What Makes a Better Minibinder for a LuxR Family Protein

The target is a LuxR family transcriptional regulatory protein from the Leptolyngbya group, or possibly one domain of it.

Target sequence: MIRVFIIAQSIVTQAGLTALLTPDLAIAGSAIRPASISSAIDASDATVILLEQDAMSDVSEVEIPIVLLLDDSSAIAEFLQAGIRSILPSDVSREQLTEAIKATSAGLSVLHPELIDSMFVPTVRSSEPMPLTPREVEVLTMLAEGLGNKAIAQHLNLSEHTVKFHISSIFSKLDVSSRTEAVILGAKQGWILL

The site centres on a largely nonpolar helical surface formed by the target's I11, V12, T13, A15, G16, L17, A19 and L20. Around it lie loop residues such as Q9, T22, P23 and S90, and the charged E52, D54, D71 and R94. The binder, a 90-residue miniprotein, meets this site with its first and third helices.

Starting design: NPYEEAFDTMDDQFDAFMEENGFDLDPDLLKDLEEIIKWYDKVEKLLEKYYDSDDDDDSDKIFEEIPKAMAELAKFFIKFGKKFDKKQKQ

The two are predicted to dock like this:
Amino acid sequence: MIRVFIIAQSIVTQAGLTALLTPDLAIAGSAIRPASISSAIDASDATVILLEQDAMSDVSEVEIPIVLLLDDSSAIAEFLQAGIRSILPSDVSREQLTEAIKATSAGLSVLHPELIDSMFVPTVRSSEPMPLTPREVEVLTMLAEGLGNKAIAQHLNLSEHTVKFHISSIFSKLDVSSRTEAVILGAKQGWILL
Amino acid sequence: NPYEEAFDTMDDQFDAFMEENGFDLDPDLLKDLEEIIKWYDKVEKLLEKYYDSDDDDDSDKIFEEIPKAMAELAKFFIKFGKKFDKKQKQ
């Protein structure tokens, strides 16, 4: 039987989410911005978690499935890397949310089309910034794998100075200011795969 | 009646929020609050009609409308709560 634990960012959003799911789904409990998801659900009989993005704590030790409500598409890669495979925007319909929770409880993964589309933004007909070179794609791929500049330099047989130059060029071409932003946007524009 | 129980729980939680925070809401949040109040009234009227109905066919029609109105109320709660939280972080 599906029993939902709600991890909410506030008492008002907890109230709204609870009302949205009942009576179609049983609510095992809820918590507001708990210090630990594992501790919050420990005594519950929950079979699935509904998690708001801003209520998130460390999810690495959670054994039951999670449905994440995410409004900031730039954070998708972080949550996918943390093992979350069901992600919806918070403005989904009651029907979509209910069916996503059921599918997730059955062991499936659910991604809302809006979030998929934001990950794979196609090239538009307007002028684009200069494309990444093949070398820059190689460097960006290694950034996505979590390699530091020294490791990238050793792998590509380049100096660290040359690697820093490529990273600066990637950041400029993608108009980003961090490695995480570069990886997300590079995936959205089709330069790399996550 | 599970919808009435959900409605009462939501009402209690919102009343607690408003007692603590209600005097200092900006105009943008007050506009969203007006929508919440409209949907509260709609759900309450549907529940009242459901309990006052003597006709099984009318009761079934009203009962089908209650979850739709509850879903709209819940969506305005979530929107309001997220907007309030953003303004507190500024």

All structures and effects here are computed rather than measured, each effect coming from a comparison of predicted interfaces.

1. When introduced into the starting design, K82R is predicted to improve binding. In the binder's third helix, K82 forms a salt bridge with the target's D71 and rests against S90. Arginine keeps both contacts and adds a salt bridge to the target's E52, probably because its broad guanidinium group can span the two carboxylates. The mutation is carried forward.

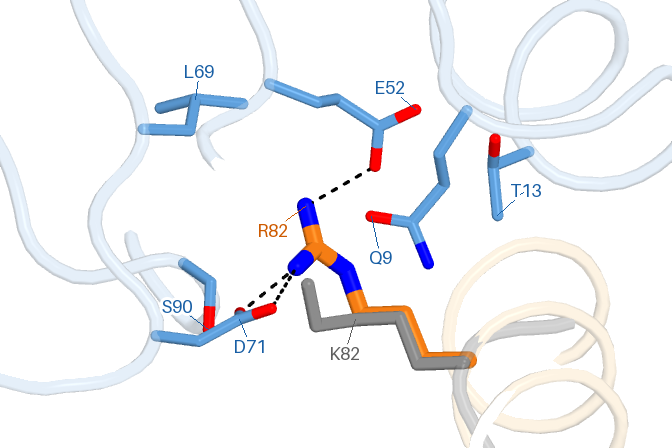
K82R is shown with the old side chain in gray, the new one in orange, and target residues, including E52, D71 and S90, in blue. Each close-up shows one of several predicted models, with close polar atoms joined by dashes; some don't hold up in repeat predictions, and the text doesn't count them.

2. With I78S, predicted binding weakens sharply. I78, also in the third helix, lies against the target's G16 and L17, whereas the serine variant cannot be placed on the target with confidence. A small hydroxyl side chain presumably leaves this nonpolar patch poorly covered. Isoleucine stays.

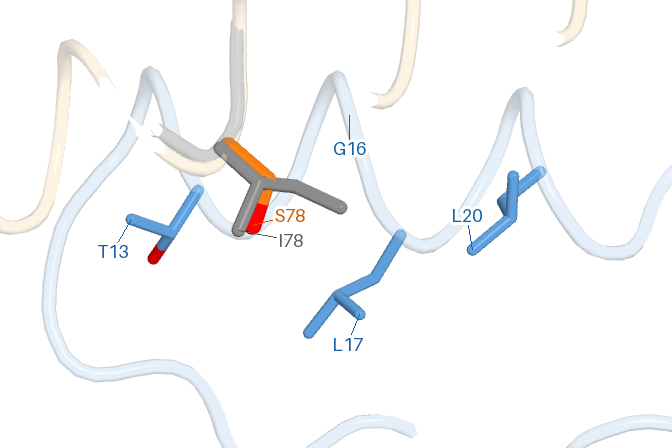
I78S, laid onto the earlier design's pose, is shown with the target's T13, G16, L17 and L20.

3. Bearing the G81M substitution, the binder is expected to bind much less strongly. Its G81 only grazes the target's S10, V12 and T13, and methionine there leaves no reliable pose. Sparse contact need not mean spare room: the absence of a side chain may be what lets the third helix approach so closely. Glycine is retained.

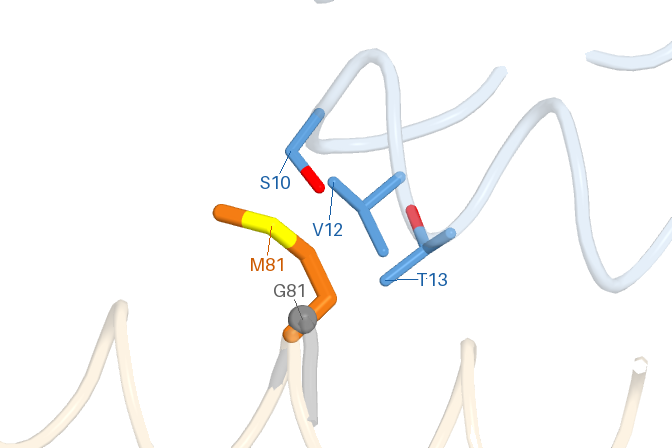
G81M, laid onto the earlier design's pose, is shown with the target's S10, V12 and T13.

4. Modelling F77G suggests far poorer binding. The ring of the binder's F77 covers the target's V12, A15 and G16, and without it the pose becomes uncertain. Small target residues leave a shallow surface that a large side chain can fill. Glycine removes that cover and may also destabilize the third helix, so F77 is kept.

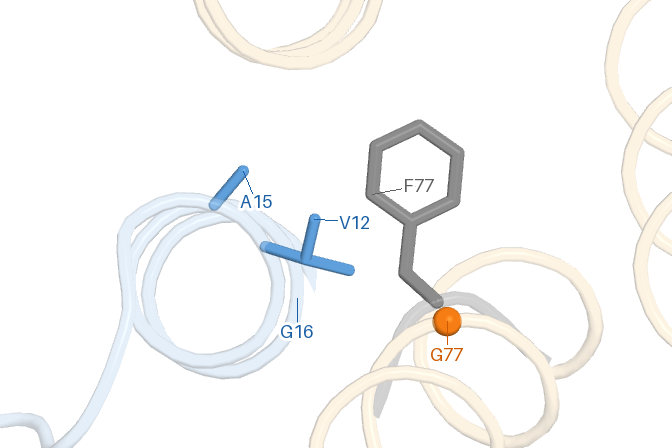
F77G is shown with the target's V12, A15 and G16.

5. In this binder, F14Q is predicted to impair binding. F14, in the first helix, makes only glancing contact with the target's V12, yet the glutamine variant has no dependable pose. So little contact hardly explains the loss, and the ring may instead support the binder's own packing. The mutation is dropped.

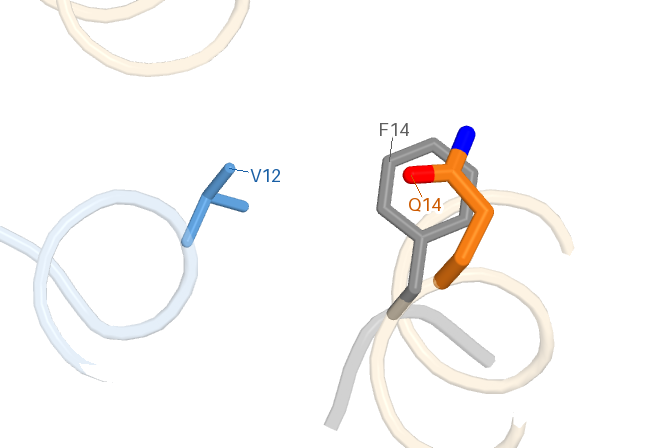
F14Q is shown with the target's V12.

6. With Q13A, computed binding improves. Q13 in the first helix lies against the target's I11 and A15, while alanine touches only I11. Elsewhere, the binder's A6 gains contact with the target's A19, and its F17 loses contact with I11. Removing a polar amide from a nonpolar surface may let the helix settle more favorably. Q13A joins K82R in the best design so far.

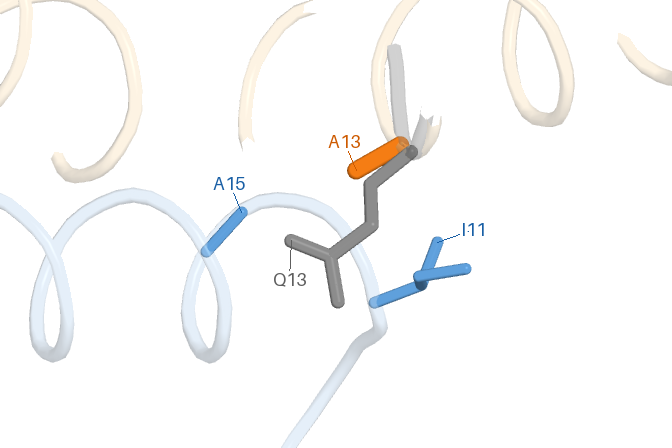
Q13A is shown with the target's I11 and A15, the old binder laid onto the new pose.

7. Carrying R82I, the binder is predicted to bind more strongly. Arginine's salt bridges to the target's E52 and D71 disappear, and isoleucine merely brushes T13, E52 and S90. The binder's K89 escapes a like-charge approach to the target's R33 and takes over from D85 in hydrogen bonding to Q9, although D85 now sits near the similarly charged E52.

These mixed changes do not clearly explain the gain. Arginine's advantage over lysine evidently does not mean that the position needs a charge. Isoleucine is carried forward.

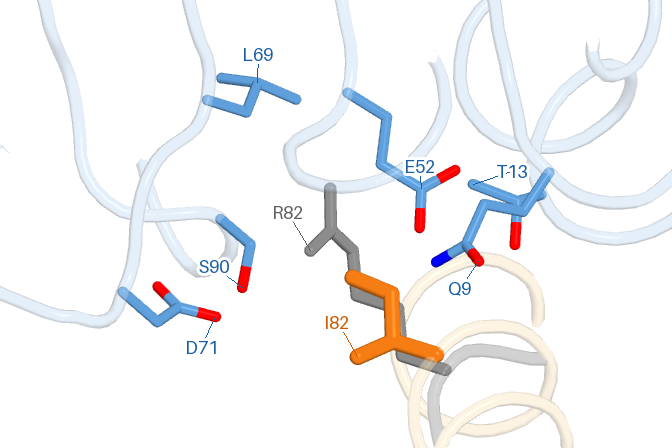
R82I is shown with target residues including T13, E52, D71 and S90.

8. Evaluating A13E suggests much poorer binding. Glutamate reaches the target's A15 as well as I11, as the original glutamine did. The binder's D85 gains a hydrogen bond to the target's S10, and its M10 loses contact with A15. The likely cost is a carboxylate partly withdrawn from water against nonpolar residues, a harsher mismatch than glutamine's neutral amide. Alanine stays.

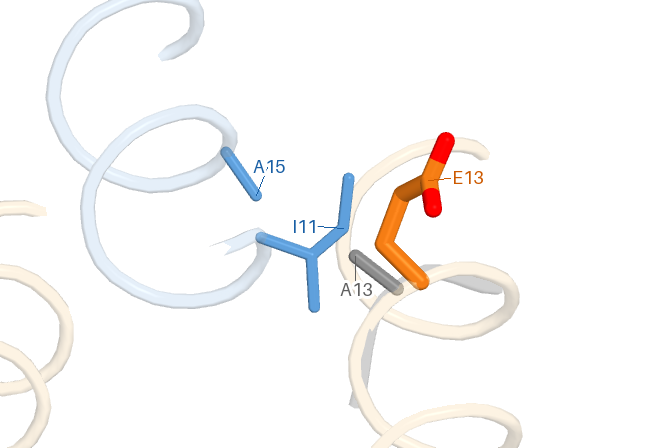
A13E is shown with the target's I11 and A15.

9. When placed in the best design so far, Y3I has essentially no predicted effect on binding. Near the start of the first helix, Y3 rests on the target's P23, while isoleucine only skims T22 and P23. An aromatic ring thus appears dispensable at this edge of the site. With nothing gained, tyrosine remains.

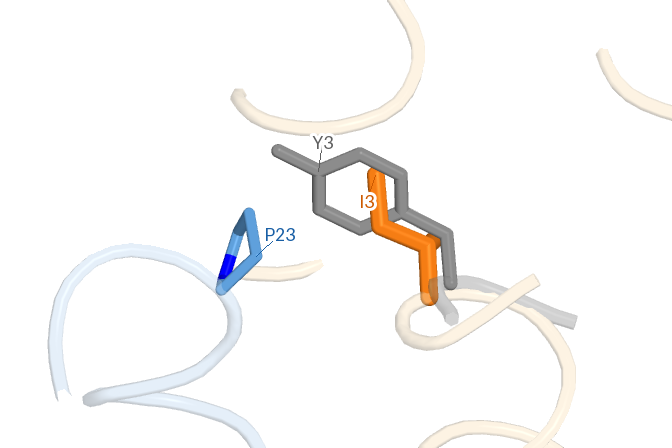
Y3I is shown with the target's P23, the old binder laid onto the new pose.

10. With M10F, modelled binding weakens greatly. M10 in the first helix lies across the target's A15 and A19. Phenylalanine contacts G16 and A19 instead, and the binder's K89 loses its hydrogen bond to the target's Q9. A rigid ring probably fits poorly so close to the target helix, where a flexible chain can adapt. Methionine is retained.

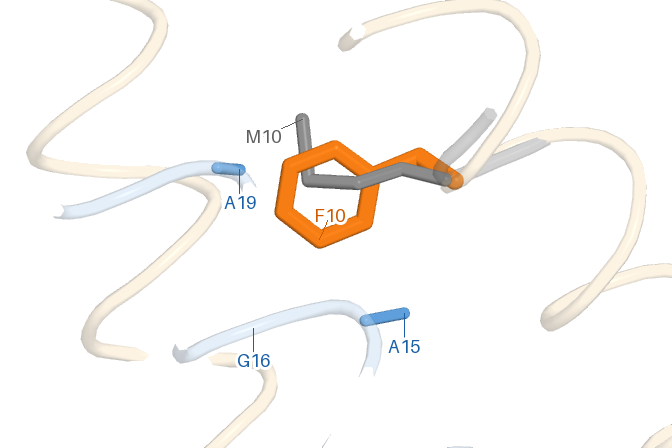
M10F is shown with the target's A15, G16 and A19.

11. Bearing the A71H substitution, the binder is expected to bind more strongly. In the third helix, its A71 scarcely reaches the target's L20 and R94. Histidine packs against both and forms hydrogen bonds to R94 and the backbone of T22. The binder's K86 also gains a salt bridge to the target's D71, while F77 loses contact with A15.

An imidazole offers a flat face and polar nitrogens, which plausibly suits this border between nonpolar and polar surface. A71H joins Q13A and I82 in the best design so far.

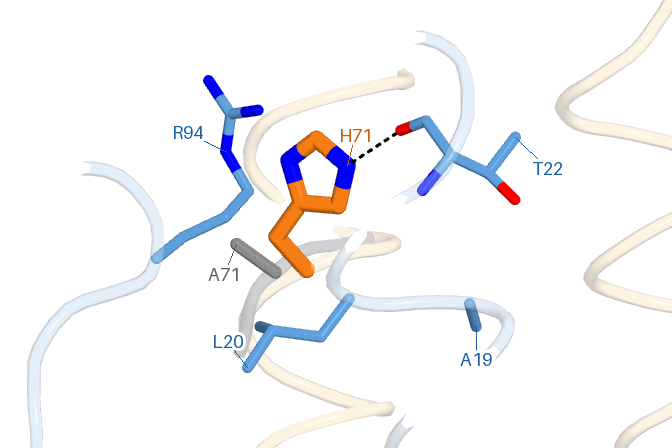
A71H is shown with the target's A19, L20, T22 and R94.

12. Modelling F17W suggests unchanged binding. From the first helix, either ring rests on the target's V12, and in the variant the binder's M70 also meets the target's A19. The position seems to have room for a larger aromatic group but little use for it. Phenylalanine stays.

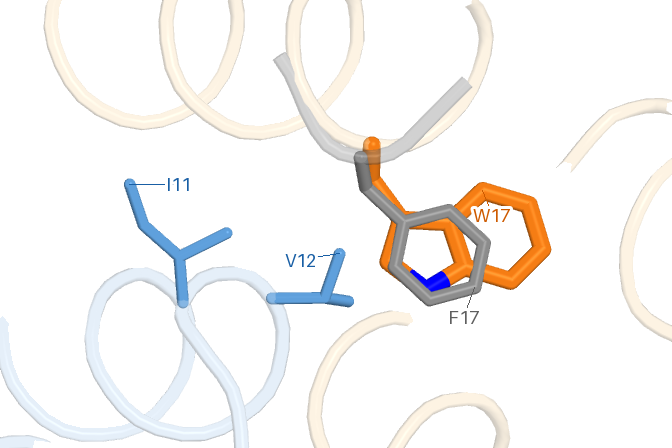
F17W is shown with the target's I11 and V12.

13. When introduced into this binder, M10L leaves predicted binding about the same. Leucine contacts the target's A15 and A19 just as methionine does. Set beside the phenylalanine variant, this suggests that the position favors a medium-sized aliphatic chain, with no need for sulfur. The mutation is not carried forward.

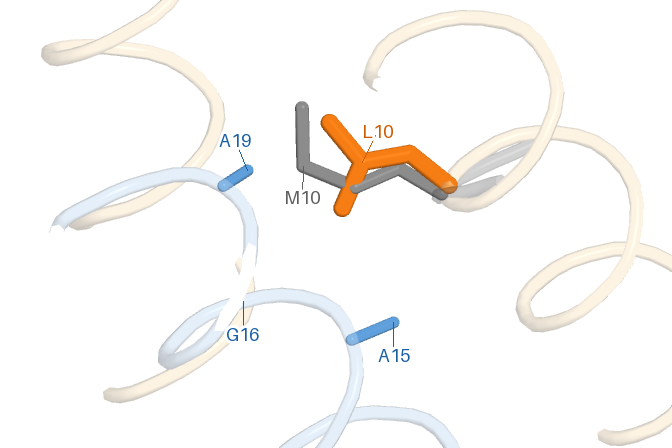
M10L is shown with the target's A15, G16 and A19.

14. With Y3A, computed binding weakens. Tyrosine's contact with the target's P23 is lost, and alanine makes no lasting contact of its own. The binder's P2 also leaves P23 and its K75 leaves the target's L20, although F77 regains A15. Since isoleucine is tolerated, some nonpolar bulk here probably steadies the end of the helix. Y3 is kept.

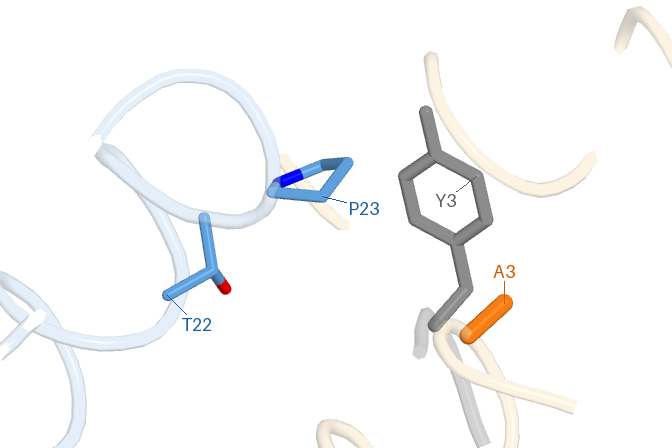
Y3A is shown with the target's T22 and P23.

15. Carrying A74G, the binder is predicted to bind less strongly. The methyl group of A74, in the third helix, nestles among the target's G16, A19 and L20, whereas glycine only grazes G16 and A19. The binder's A6 loses the target's A19 as F77 regains A15. Removing the methyl likely leaves a small void and loosens the helix, so alanine remains.

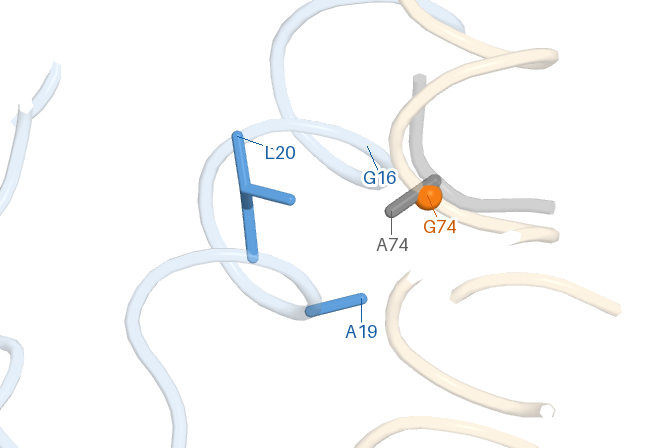
A74G is shown with the target's G16, A19 and L20.

16. Evaluating I78F suggests poorer binding. Isoleucine now contacts the target's G16, L17 and L20, and phenylalanine extends this to T13, L69 and S90. The binder's F77 and I82 gain contact with the target's A15 and T13, respectively, but H71 and K75 lose L20, and A74 loses G16. The ring apparently wins its wider reach by dislodging its neighbours. Isoleucine, favored over both serine and phenylalanine, stays.

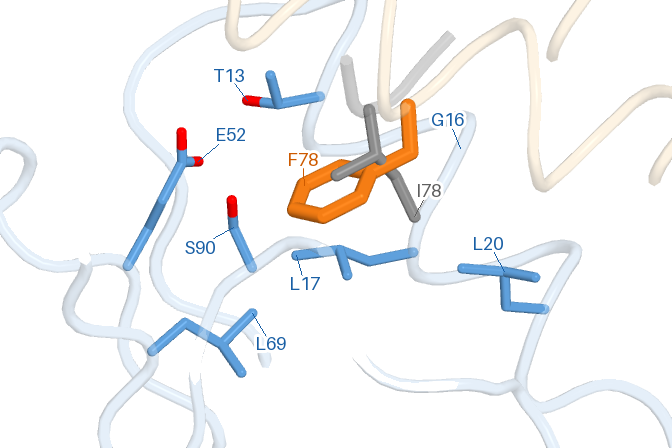
I78F is shown with target residues including T13, G16, L17, L20, L69 and S90.

17. In this binder, K86M has no appreciable effect on predicted binding. K86, late in the third helix, forms a salt bridge with the target's D71, while methionine has no persistent target contact. The ion pair seems to add little, perhaps because water competes well for both charges. Lysine is retained.

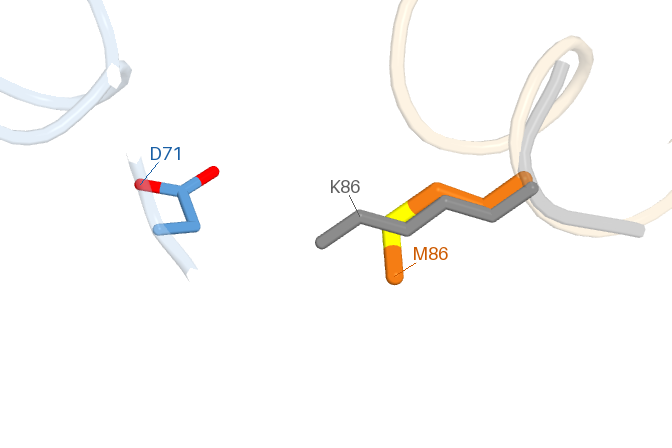
K86M is shown with the target's D71.

18. With H71M, modelled binding weakens. Methionine still lies against the target's L20 and R94 but cannot reproduce histidine's hydrogen bonds to R94 and the T22 backbone. The binder's P2, A6 and M10 lose the target's P23, A19 and A15, respectively, while F77 regains A15. Together with the alanine comparison, this suggests that histidine's polar bonds matter beyond simple bulk. Histidine stays.

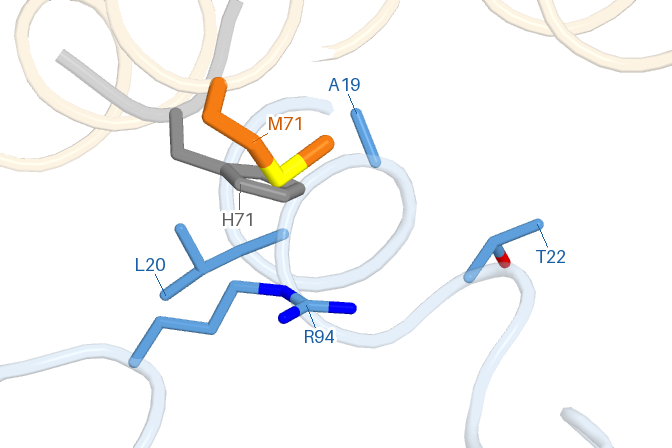
H71M is shown with the target's A19, L20, T22 and R94.

The best design overall is variant 11, which differs from the start by Q13A/A71H/K82I. It is predicted to bind far better than the starting design, and its interface is modelled with confidence.

Final design: NPYEEAFDTMDDAFDAFMEENGFDLDPDLLKDLEEIIKWYDKVEKLLEKYYDSDDDDDSDKIFEEIPKAMHELAKFFIKFGIKFDKKQKQ

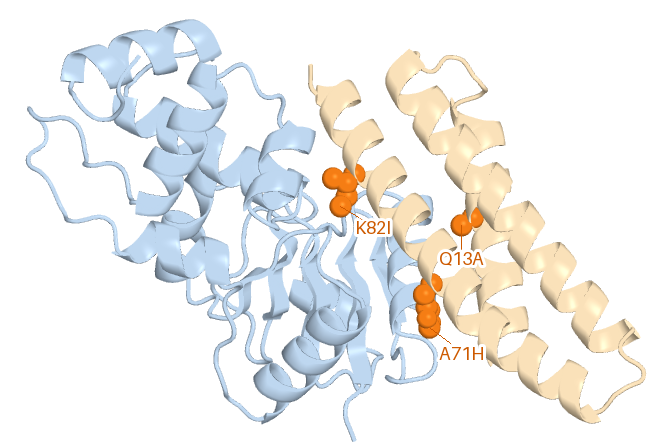
The whole final complex is shown with the target in pale blue, the binder in pale orange, and the side chains changed by Q13A/A71H/K82I as orange spheres.

For this target, the predictions favor a close nonpolar fit along the helical surface from I11 to L20. The binder's third helix supplies a methyl group at 74, an aromatic ring at 77, isoleucine at 78 and glycine at 81. Its first helix does best with methionine or leucine at 10, alanine at 13, phenylalanine at 14, either phenylalanine or tryptophan at 17, and tyrosine or isoleucine at 3 beside the target's P23.

At the margins, the predictions favor histidine at binder position 71, where it can hydrogen bond to the target's T22 backbone and R94. Salt bridges appear less important, since isoleucine outperforms both basic residues at 82 and the lysine at 86 is replaceable. The changes to avoid are extra bulk at binder positions 10, 78 and 81, lost bulk at 3, 74, 77 and 78, and polar or acidic side chains at 13 and 14.